The target is a CARD domain-containing protein, or possibly a single domain of it: MDQRARSYLLQNRQALESDIKTSYIMDHMIADDTLTVMEEEKVKAQTTQKERAAMLLKLIIAKDNYAYISFYNALQQEGYKDLAALLQDGLPIISPSNKNNSEDGITSYG

The starting binder is a nanobody of 114 residues: QVQLQESGGGLVQAGGSLRLSCAASGSSISGKVVGWYRQAPGKQREFVAISFKVVIFYAGSVKGRFTISRDNAKNTVYLQMNSLEPEDTAVYYCNVADRYNEYWGQGTQVTVSA

Folding the sequences together gives this model.
Amino acid sequence: MDQRARSYLLQNRQALESDIKTSYIMDHMIADDTLTVMEEEKVKAQTTQKERAAMLLKLIIAKDNYAYISFYNALQQEGYKDLAALLQDGLPIISPSNKNNSEDGITSYG
Amino acid sequence: QVQLQESGGGLVQAGGSLRLSCAASGSSISGKVVGWYRQAPGKQREFVAISFKVVIFYAGSVKGRFTISRDNAKNTVYLQMNSLEPEDTAVYYCNVADRYNEYWGQGTQVTVSA
Repeated sequence: MDQRARSYLLQNRQALESDIKTSYIMDHMIADDTLTVMEEEKVKAQTTQKERAAMLLKLIIAKDNYAYISFYNALQQEGYKDLAALLQDGLPIISPSNKNNSEDGITSYG
Repeated sequence: QVQLQESGGGLVQAGGSLRLSCAASGSSISGKVVGWYRQAPGKQREFVAISFKVVIFYAGSVKGRFTISRDNAKNTVYLQMNSLEPEDTAVYYCNVADRYNEYWGQGTQVTVSA
């Protein structure tokens, strides 16, 4: 995950952990292959809602730029508009900032 | 495997409008991240817009003037560009990505004259 994207998740960790109910958020992230069923079970194994949110964030922070976007989408779909707004400016640039520039722009690998 | 073909570029006067299209084939764009990027002569490729499910996000320089949309049934991504300015002159690239793969179009030239 890009340094900027990670910083937005960490800087807003308290608000995210306090307010999120994880079950529907995880359903969105499983549907796009960002979260596995095994990871969902790790989250569900936590005792309190705050601990479940903290485990989910720990898993997301360890992932890639697509996980940030997937999580942002899930927040918006579940009506967490204030939390999504805190993360909006941390949305990662998919191509030019990810590892290497895709300067050739050729997509003939089929 | 996804193949992308861009169209709709060209020469336009400042203040004008263009609509770029990006037709995808080989696989559905439904559920994938789609976006537009641009590269001006002598500059690095820069982000323009992305769409992923309900997420829509724009570069600050184009917000309010450009609109990304998609038609999953037609497997096509669009960029509506209004109030064009000379600094919008660039090659515009369509991008589609999922967890495993990233695909790029060949680019379409947009030239905005004063």

The site combines a helical surface, around target Tyr66, Ile69 and Asn73, with neighboring loops. The nanobody's CDR2 loop lies against the helical part, its CDR3 loop reaches the target's acidic Asp33 and Asp64, and its framework meets target Ile94 and Ser95. Residues are numbered sequentially along each chain, not by an antibody scheme.

Every structure and every effect on binding here comes from computation, not experiment. Each variant is built on the running best and compared with it.

## D98T in CDR3

Binder Asp98 only grazes target Tyr66. Does D98T damage predicted binding?

It doesn't; binding is predicted to improve, and the edit is kept. Threonine makes the same glancing contact, while the nanobody shifts and its Phe57 leaves target Gln88. The contacts don't explain the gain, though shedding a negative charge near an acidic patch may help.

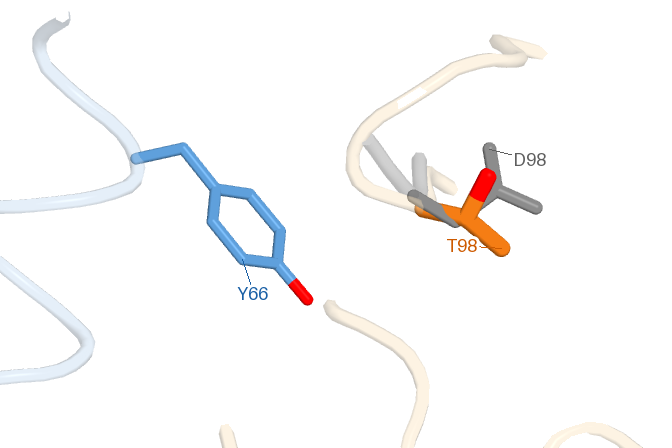
D98T beside target Tyr66, with the old side chain in gray, the new one in orange and the target in blue. These views use one predicted model apiece and draw its polar contacts as dashes; the discussion ignores those that don't recur across predictions.

## F57R in CDR2

Binder Phe57 rests against target Leu91. Is the F57R variant worse at binding than the running best?

Yes, it is predicted to be worse, so phenylalanine stays. In a shifted pose, arginine still touches target Leu91 and adds a hydrogen bond to its backbone. That bond probably can't repay the cost of putting a charge against a hydrophobic surface.

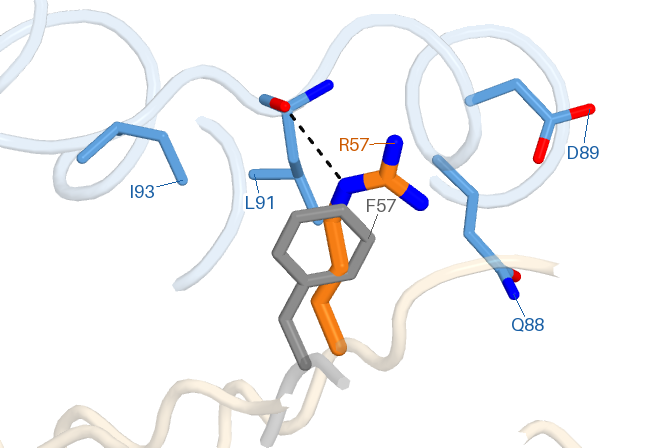
F57R with target Gln88, Asp89, Leu91 and Ile93.

## Y100H and E102Q in CDR3

Binder Tyr100 lies against target Asp33, while binder Glu102 has no stable contact in the current pose. Should we expect Y100H plus E102Q to boost binding?

Yes, a boost is predicted, and both edits carry forward. The pose moves, and His100 has no lasting partner, but Gln102 hydrogen-bonds to the backbone of target Ile94 and leans on target Ser95. An amide can donate a hydrogen bond where a carboxylate cannot, which may matter here, but neither edit can be credited alone.

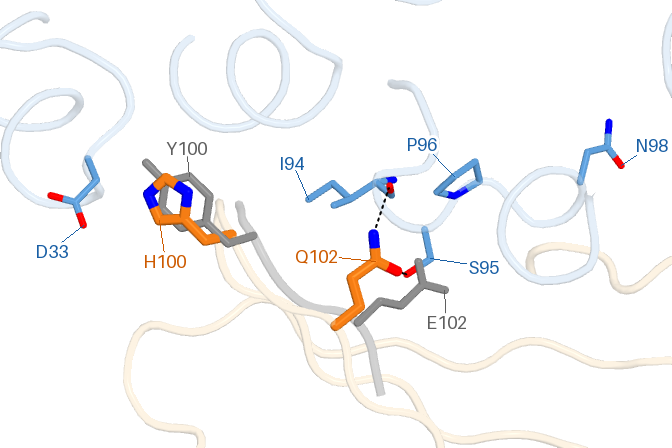
Y100H and E102Q with target Asp33, Ile94, Ser95 and Pro96.

## F52Q in CDR2

Binder Phe52 spreads its ring across target Asp32, Ile69 and Asn73. Does F52Q damage binding?

It does; predicted binding suffers badly, and the edit is dropped. The variant cannot be placed on the target with confidence, so there are no new contacts to read. A flexible, polar glutamine is probably a poor substitute for a broad aromatic face.

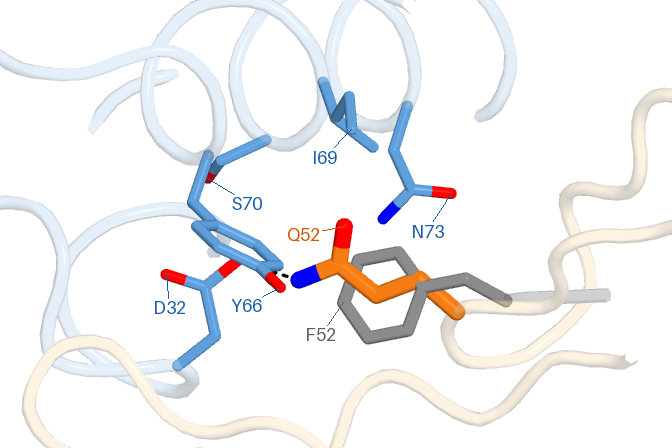
F52Q among target Asp32, Tyr66, Ile69, Ser70 and Asn73.

## V55T in CDR2

Binder Val55 sits against target Tyr72 and Asn73. Does the V55T variant bind less well than the running best?

No, it is predicted to bind better, and it becomes the running best. With a shift in pose, Thr55 keeps that packing, hydrogen-bonds to target Asn73 and Gln76, and adds a backbone hydrogen bond to the same asparagine. Threonine is nearly valine's shape, with a hydroxyl replacing a methyl, so it likely fills the same space while satisfying the nearby amides.

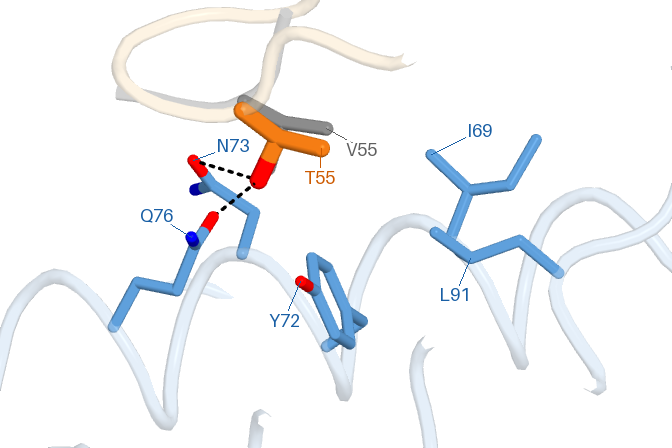
V55T with target Tyr72, Asn73 and Gln76.

## T98V and R99S in CDR3

Binder Thr98 brushes target Tyr66. Binder Arg99 contacts target Asp33 and Tyr66 and forms a salt bridge with target Asp64, though it also lies near the target's positive Lys63. Should we expect T98V with R99S to strengthen binding?

No, expect a steep decline, and neither edit is kept. The nanobody shifts, and neither new side chain holds on to the target, although binder His100 picks up a hydrogen bond to target Asp64. Losing arginine's salt bridge and packing is a plausible cause, but the edits aren't tested separately.

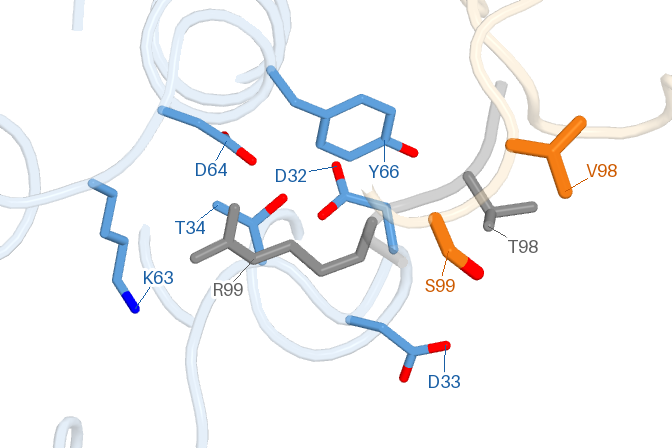
T98V and R99S with target Asp33, Lys63, Asp64 and Tyr66.

## F57R alongside Thr55

Binder Phe57 still touches target Leu91, but the nanobody now carries Thr55, His100 and Gln102. Does F57R hurt binding in this setting?

It does; modelled binding weakens, and the edit is set aside. Arginine again lies against target Leu91 and bonds to its backbone. This time the pose holds, which suggests that the side chain itself is the poorer match.

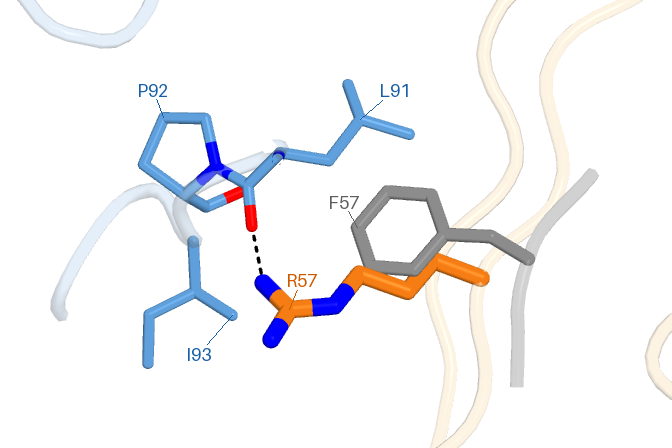
F57R beside target Leu91, Pro92 and Ile93.

## A97F in CDR3

The small binder residue Ala97 tucks against target Ile94. Is the A97F variant a weaker binder than the running best?

Yes, it is predicted to be weaker, so alanine remains. The ring reaches target Asn65, Tyr66 and Ile69 as well as Ile94, but the pose changes. Binder Val33 loses target Ile94, binder Arg99 loses target Asp33, and binder Gln102 loses the hydrogen bond it now makes to the backbone of target Ser95. The added bulk seems to pry its neighbors away.

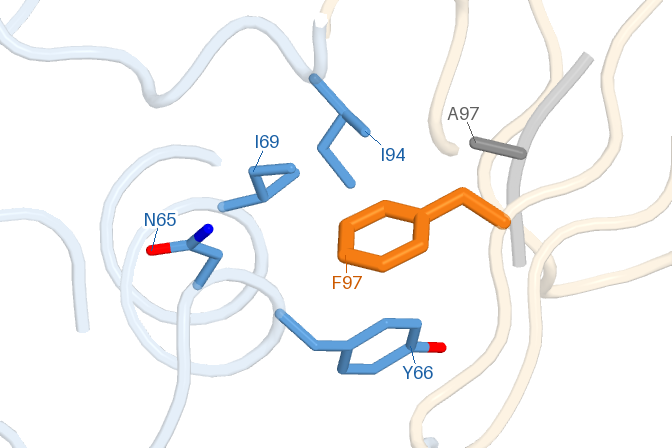
A97F among target Asn65, Tyr66, Ile69 and Ile94.

## V54Q in CDR2

Binder Val54 nestles against target Gln76 and Gln77, and its backbone hydrogen-bonds to target Asn73. Is V54Q likely to boost binding?

No, a large drop is predicted, and valine stays. Gln54 retains only the contact with target Gln77. As the pose shifts, binder Thr55 also loses its backbone bond to target Asn73 and its bond to target Gln76. Compact, branched valine may hold this turn in the shape those bonds require.

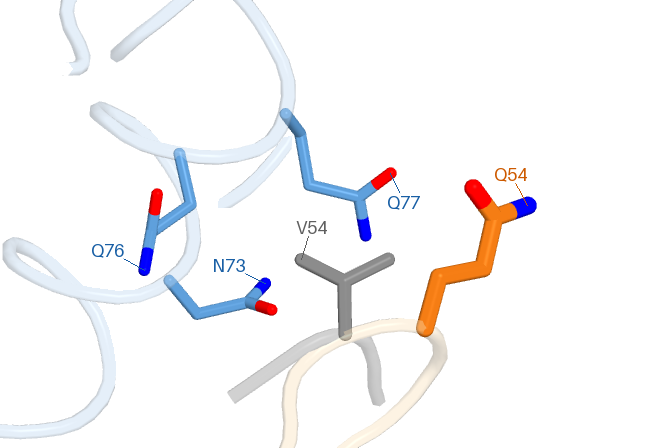
V54Q with target Asn73, Gln76 and Gln77.

## V33M in CDR1

Binder Val33 touches target Tyr66 and Ile94. Does V33M damage binding?

It doesn't; computed binding improves, and Met33 joins the running best. It keeps those contacts and also reaches target Ile69, while binder Arg99 gains contact with target Thr34. The longer, flexible side chain appears to fill out this hydrophobic patch without moving the nanobody.

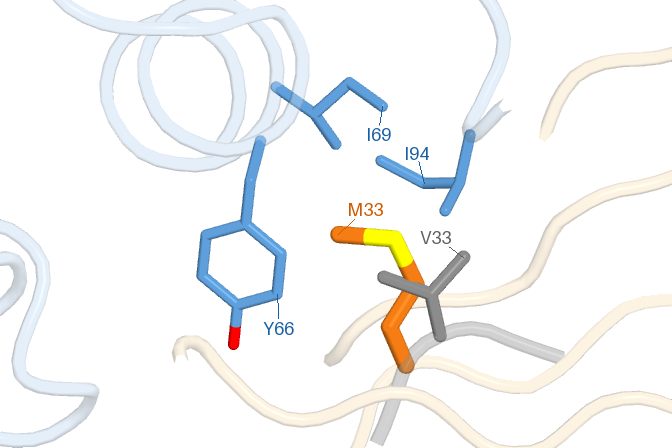
V33M among target Tyr66, Ile69 and Ile94.

## F57R alongside Met33

With Met33 in place, binder Phe57 contacts target Ile69 and Pro92 as well as Leu91. Is the F57R variant worse than this running best?

Yes, its predicted binding is far worse, and it is discarded. Arginine makes its familiar packing and backbone bond with target Leu91 but misses target Ile69 and Pro92. Binder Trp104 also parts from target Ile106. The penalty is probably larger because the ring now has more hydrophobic contact to lose.

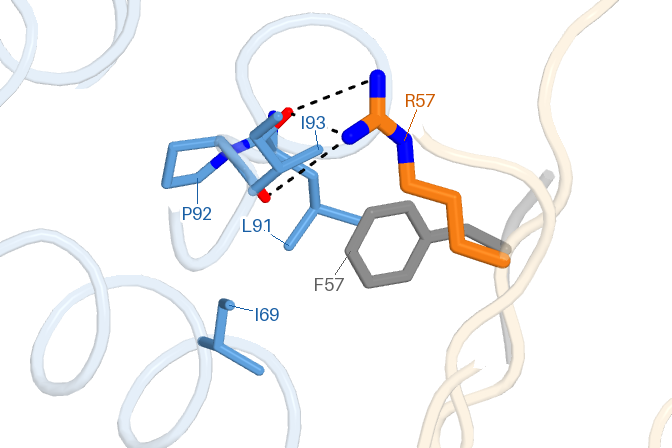
F57R with target Ile69, Leu91, Pro92 and Ile93.

## M33I and K53H in CDR1 and CDR2

Binder Met33 spans target Tyr66, Ile69 and Ile94, and binder Lys53 rests on target Asn73. Should we expect a gain from M33I with K53H?

No, expect binding to decline, so both edits are left behind. His53 still meets target Asn73, but Ile33 falls short of target Ile94. The pose shifts, taking binder Phe57 off target Ile69 and Pro92, and binder Trp104 off target Ile106. Thinner hydrophobic packing may be responsible, though this variant can't divide the blame between the edits.

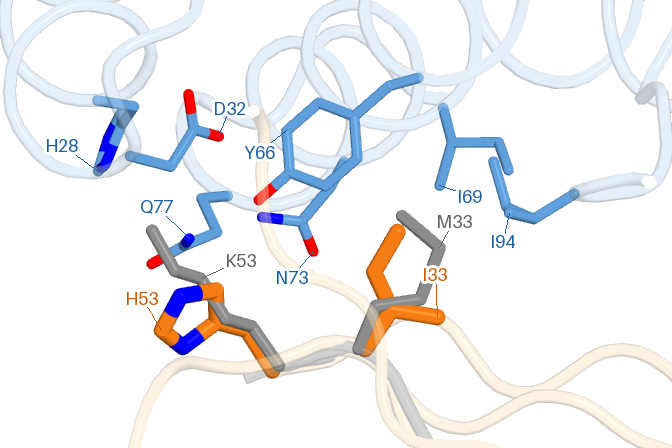
M33I and K53H with target Tyr66, Ile69, Asn73 and Ile94.

## N101S in CDR3

Binder Asn101 makes no consistent contact with the target. Does N101S harm binding?

It doesn't; predicted binding is about the same, and the running best is unchanged. Serine finds no partner either, so this position probably contributes little. Binder Phe52 gains a contact with target Tyr66, to no clear benefit.

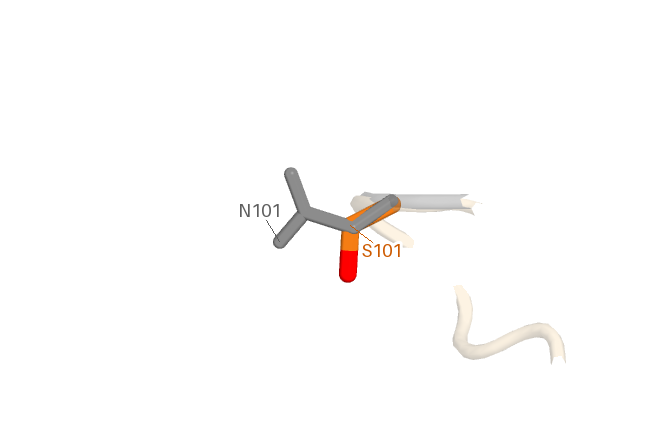
N101S, with no target residue near enough to be drawn.

## M33I on its own

Binder Met33, which contacts target Tyr66, Ile69 and Ile94, now changes while binder Lys53 stays. Is the M33I variant worse at binding than the running best?

Yes, it is predicted to be worse, so methionine is retained. Isoleucine keeps target Tyr66 and Ile69 but again misses Ile94, and the shifted pose separates binder Trp104 from target Ile106. M33I is thus enough to cause a decline, likely because this spot rewards reach and flexibility as well as hydrophobicity.

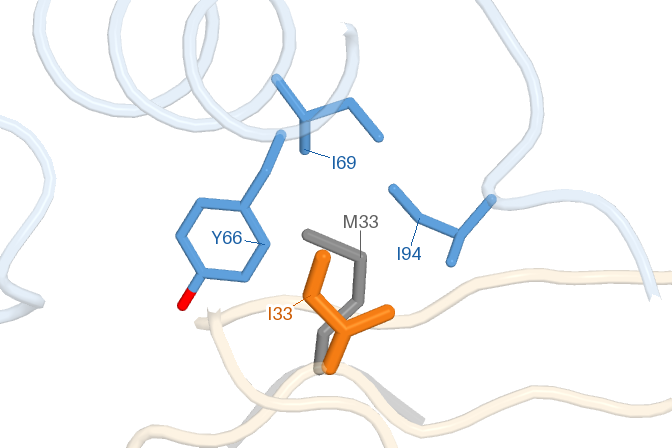
M33I beside target Tyr66, Ile69 and Ile94.

## H100N in CDR3

Binder His100 just skims target Asp33. Should we expect H100N to improve binding?

No, expect essentially no change, and histidine stays. The pose adjusts, and asparagine makes no persistent contact. Histidine's light touch was probably worth little.

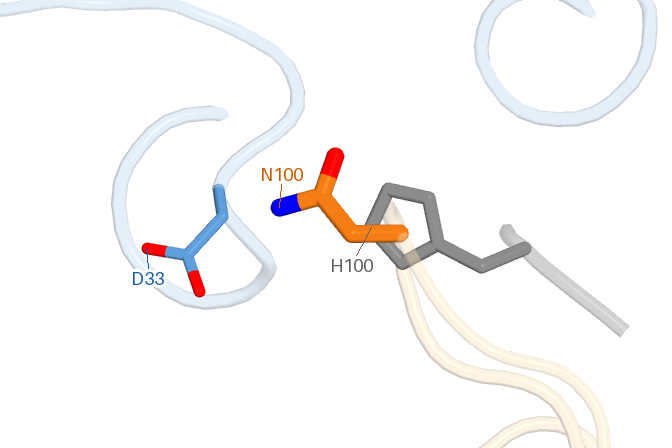
H100N near target Asp33.

## I50F in CDR2

Binder Ile50 sits at the very edge of contact with target Ile69, Ile93 and Ile94. Does I50F weaken binding?

It doesn't; modelled binding holds roughly steady, but without a gain the edit isn't adopted. Phe50 presses on target Ile69, and binder Phe52 gains target Tyr66. In the shifted pose, however, binder Phe57 loses target Ile69 and Pro92, and binder Trp104 loses target Ile106. The gains and losses appear to cancel.

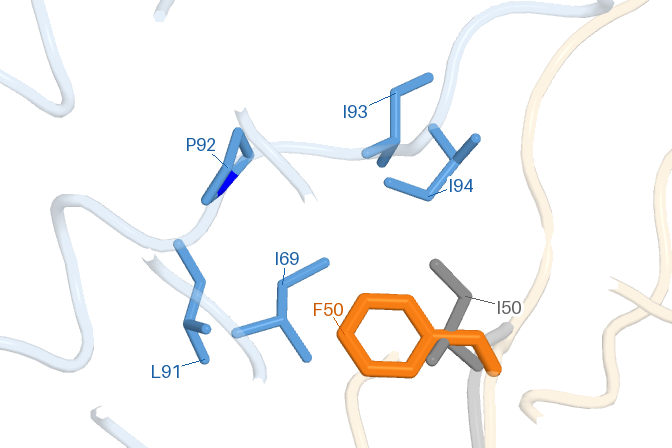
I50F with target Ile69, Pro92, Ile93 and Ile94.

## F52M in CDR2

Binder Phe52 covers target Asp32, Ile69, Ser70 and Asn73. Is the F52M variant a poorer binder than the running best?

Yes, it is predicted to be much poorer, and phenylalanine stays. Met52 touches only target Asn73. The pose moves, and despite some new packing elsewhere, that asparagine loses its contact with binder Lys53 and its bond to the backbone of binder Val54. Since polar glutamine and hydrophobic methionine both fare badly, the ring's flat, rigid shape is probably what counts.

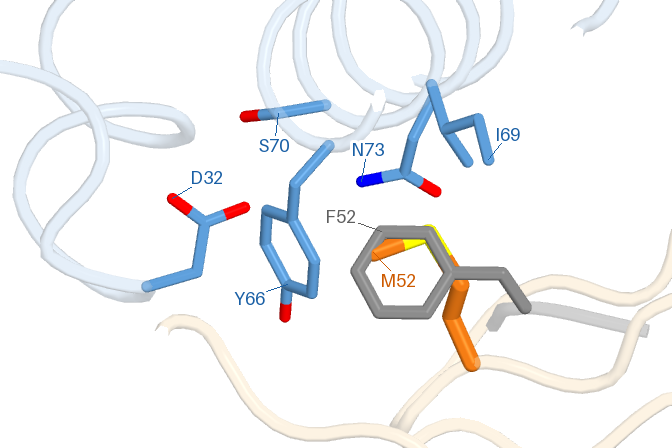
F52M among target Asp32, Tyr66, Ile69, Ser70 and Asn73.

## The overall best design

The best design is the variant that introduced V33M, with this sequence: QVQLQESGGGLVQAGGSLRLSCAASGSSISGKMVGWYRQAPGKQREFVAISFKVTIFYAGSVKGRFTISRDNAKNTVYLQMNSLEPEDTAVYYCNVATRHNQYWGQGTQVTVSA

It carries V33M, V55T, D98T, Y100H and E102Q. It is predicted to bind far better than the starting nanobody, and its interface is modelled with confidence.

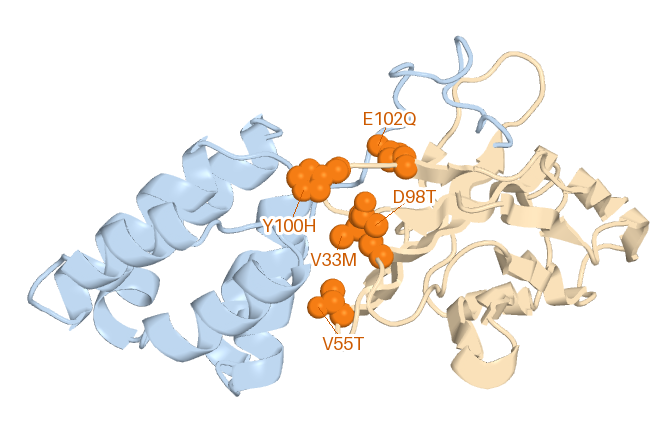
The whole final complex, with the target in pale blue, the binder in pale orange and the side chains that differ from the start as orange spheres.

## What this target wants

The predictions favor well-fitted hydrophobic side chains around target Ile69. On the binder, that means an aromatic ring at 52, a long, flexible methionine at 33 that also reaches target Tyr66 and Ile94, and phenylalanine at 57 against target Leu91 and Pro92. Beside target Asn73 and Gln76, they favor compact, branched binder residues that support hydrogen bonds: valine at 54 and threonine, with its hydroxyl, at 55.

In CDR3, the favored design keeps Arg99 paired with target Asp64, has neutral threonine instead of aspartate at 98, and offers Gln102 to the backbone of target Ser95. The evidence for binder positions 99 and 102 comes only from paired edits. Framework residues Tyr37, Arg45, Phe47 and Trp104 hold the target's loops between Ile93 and Ile106, though no edit tests them.

The predictions argue against removing the ring at binder position 52, and against arginine at 57, glutamine at 54, isoleucine at 33 or a bulky ring at 97. Modest polar swaps at 100 and 101, or a ring at 50, make little difference. Throughout, a new contact is most likely to improve predicted binding when the existing ones survive it.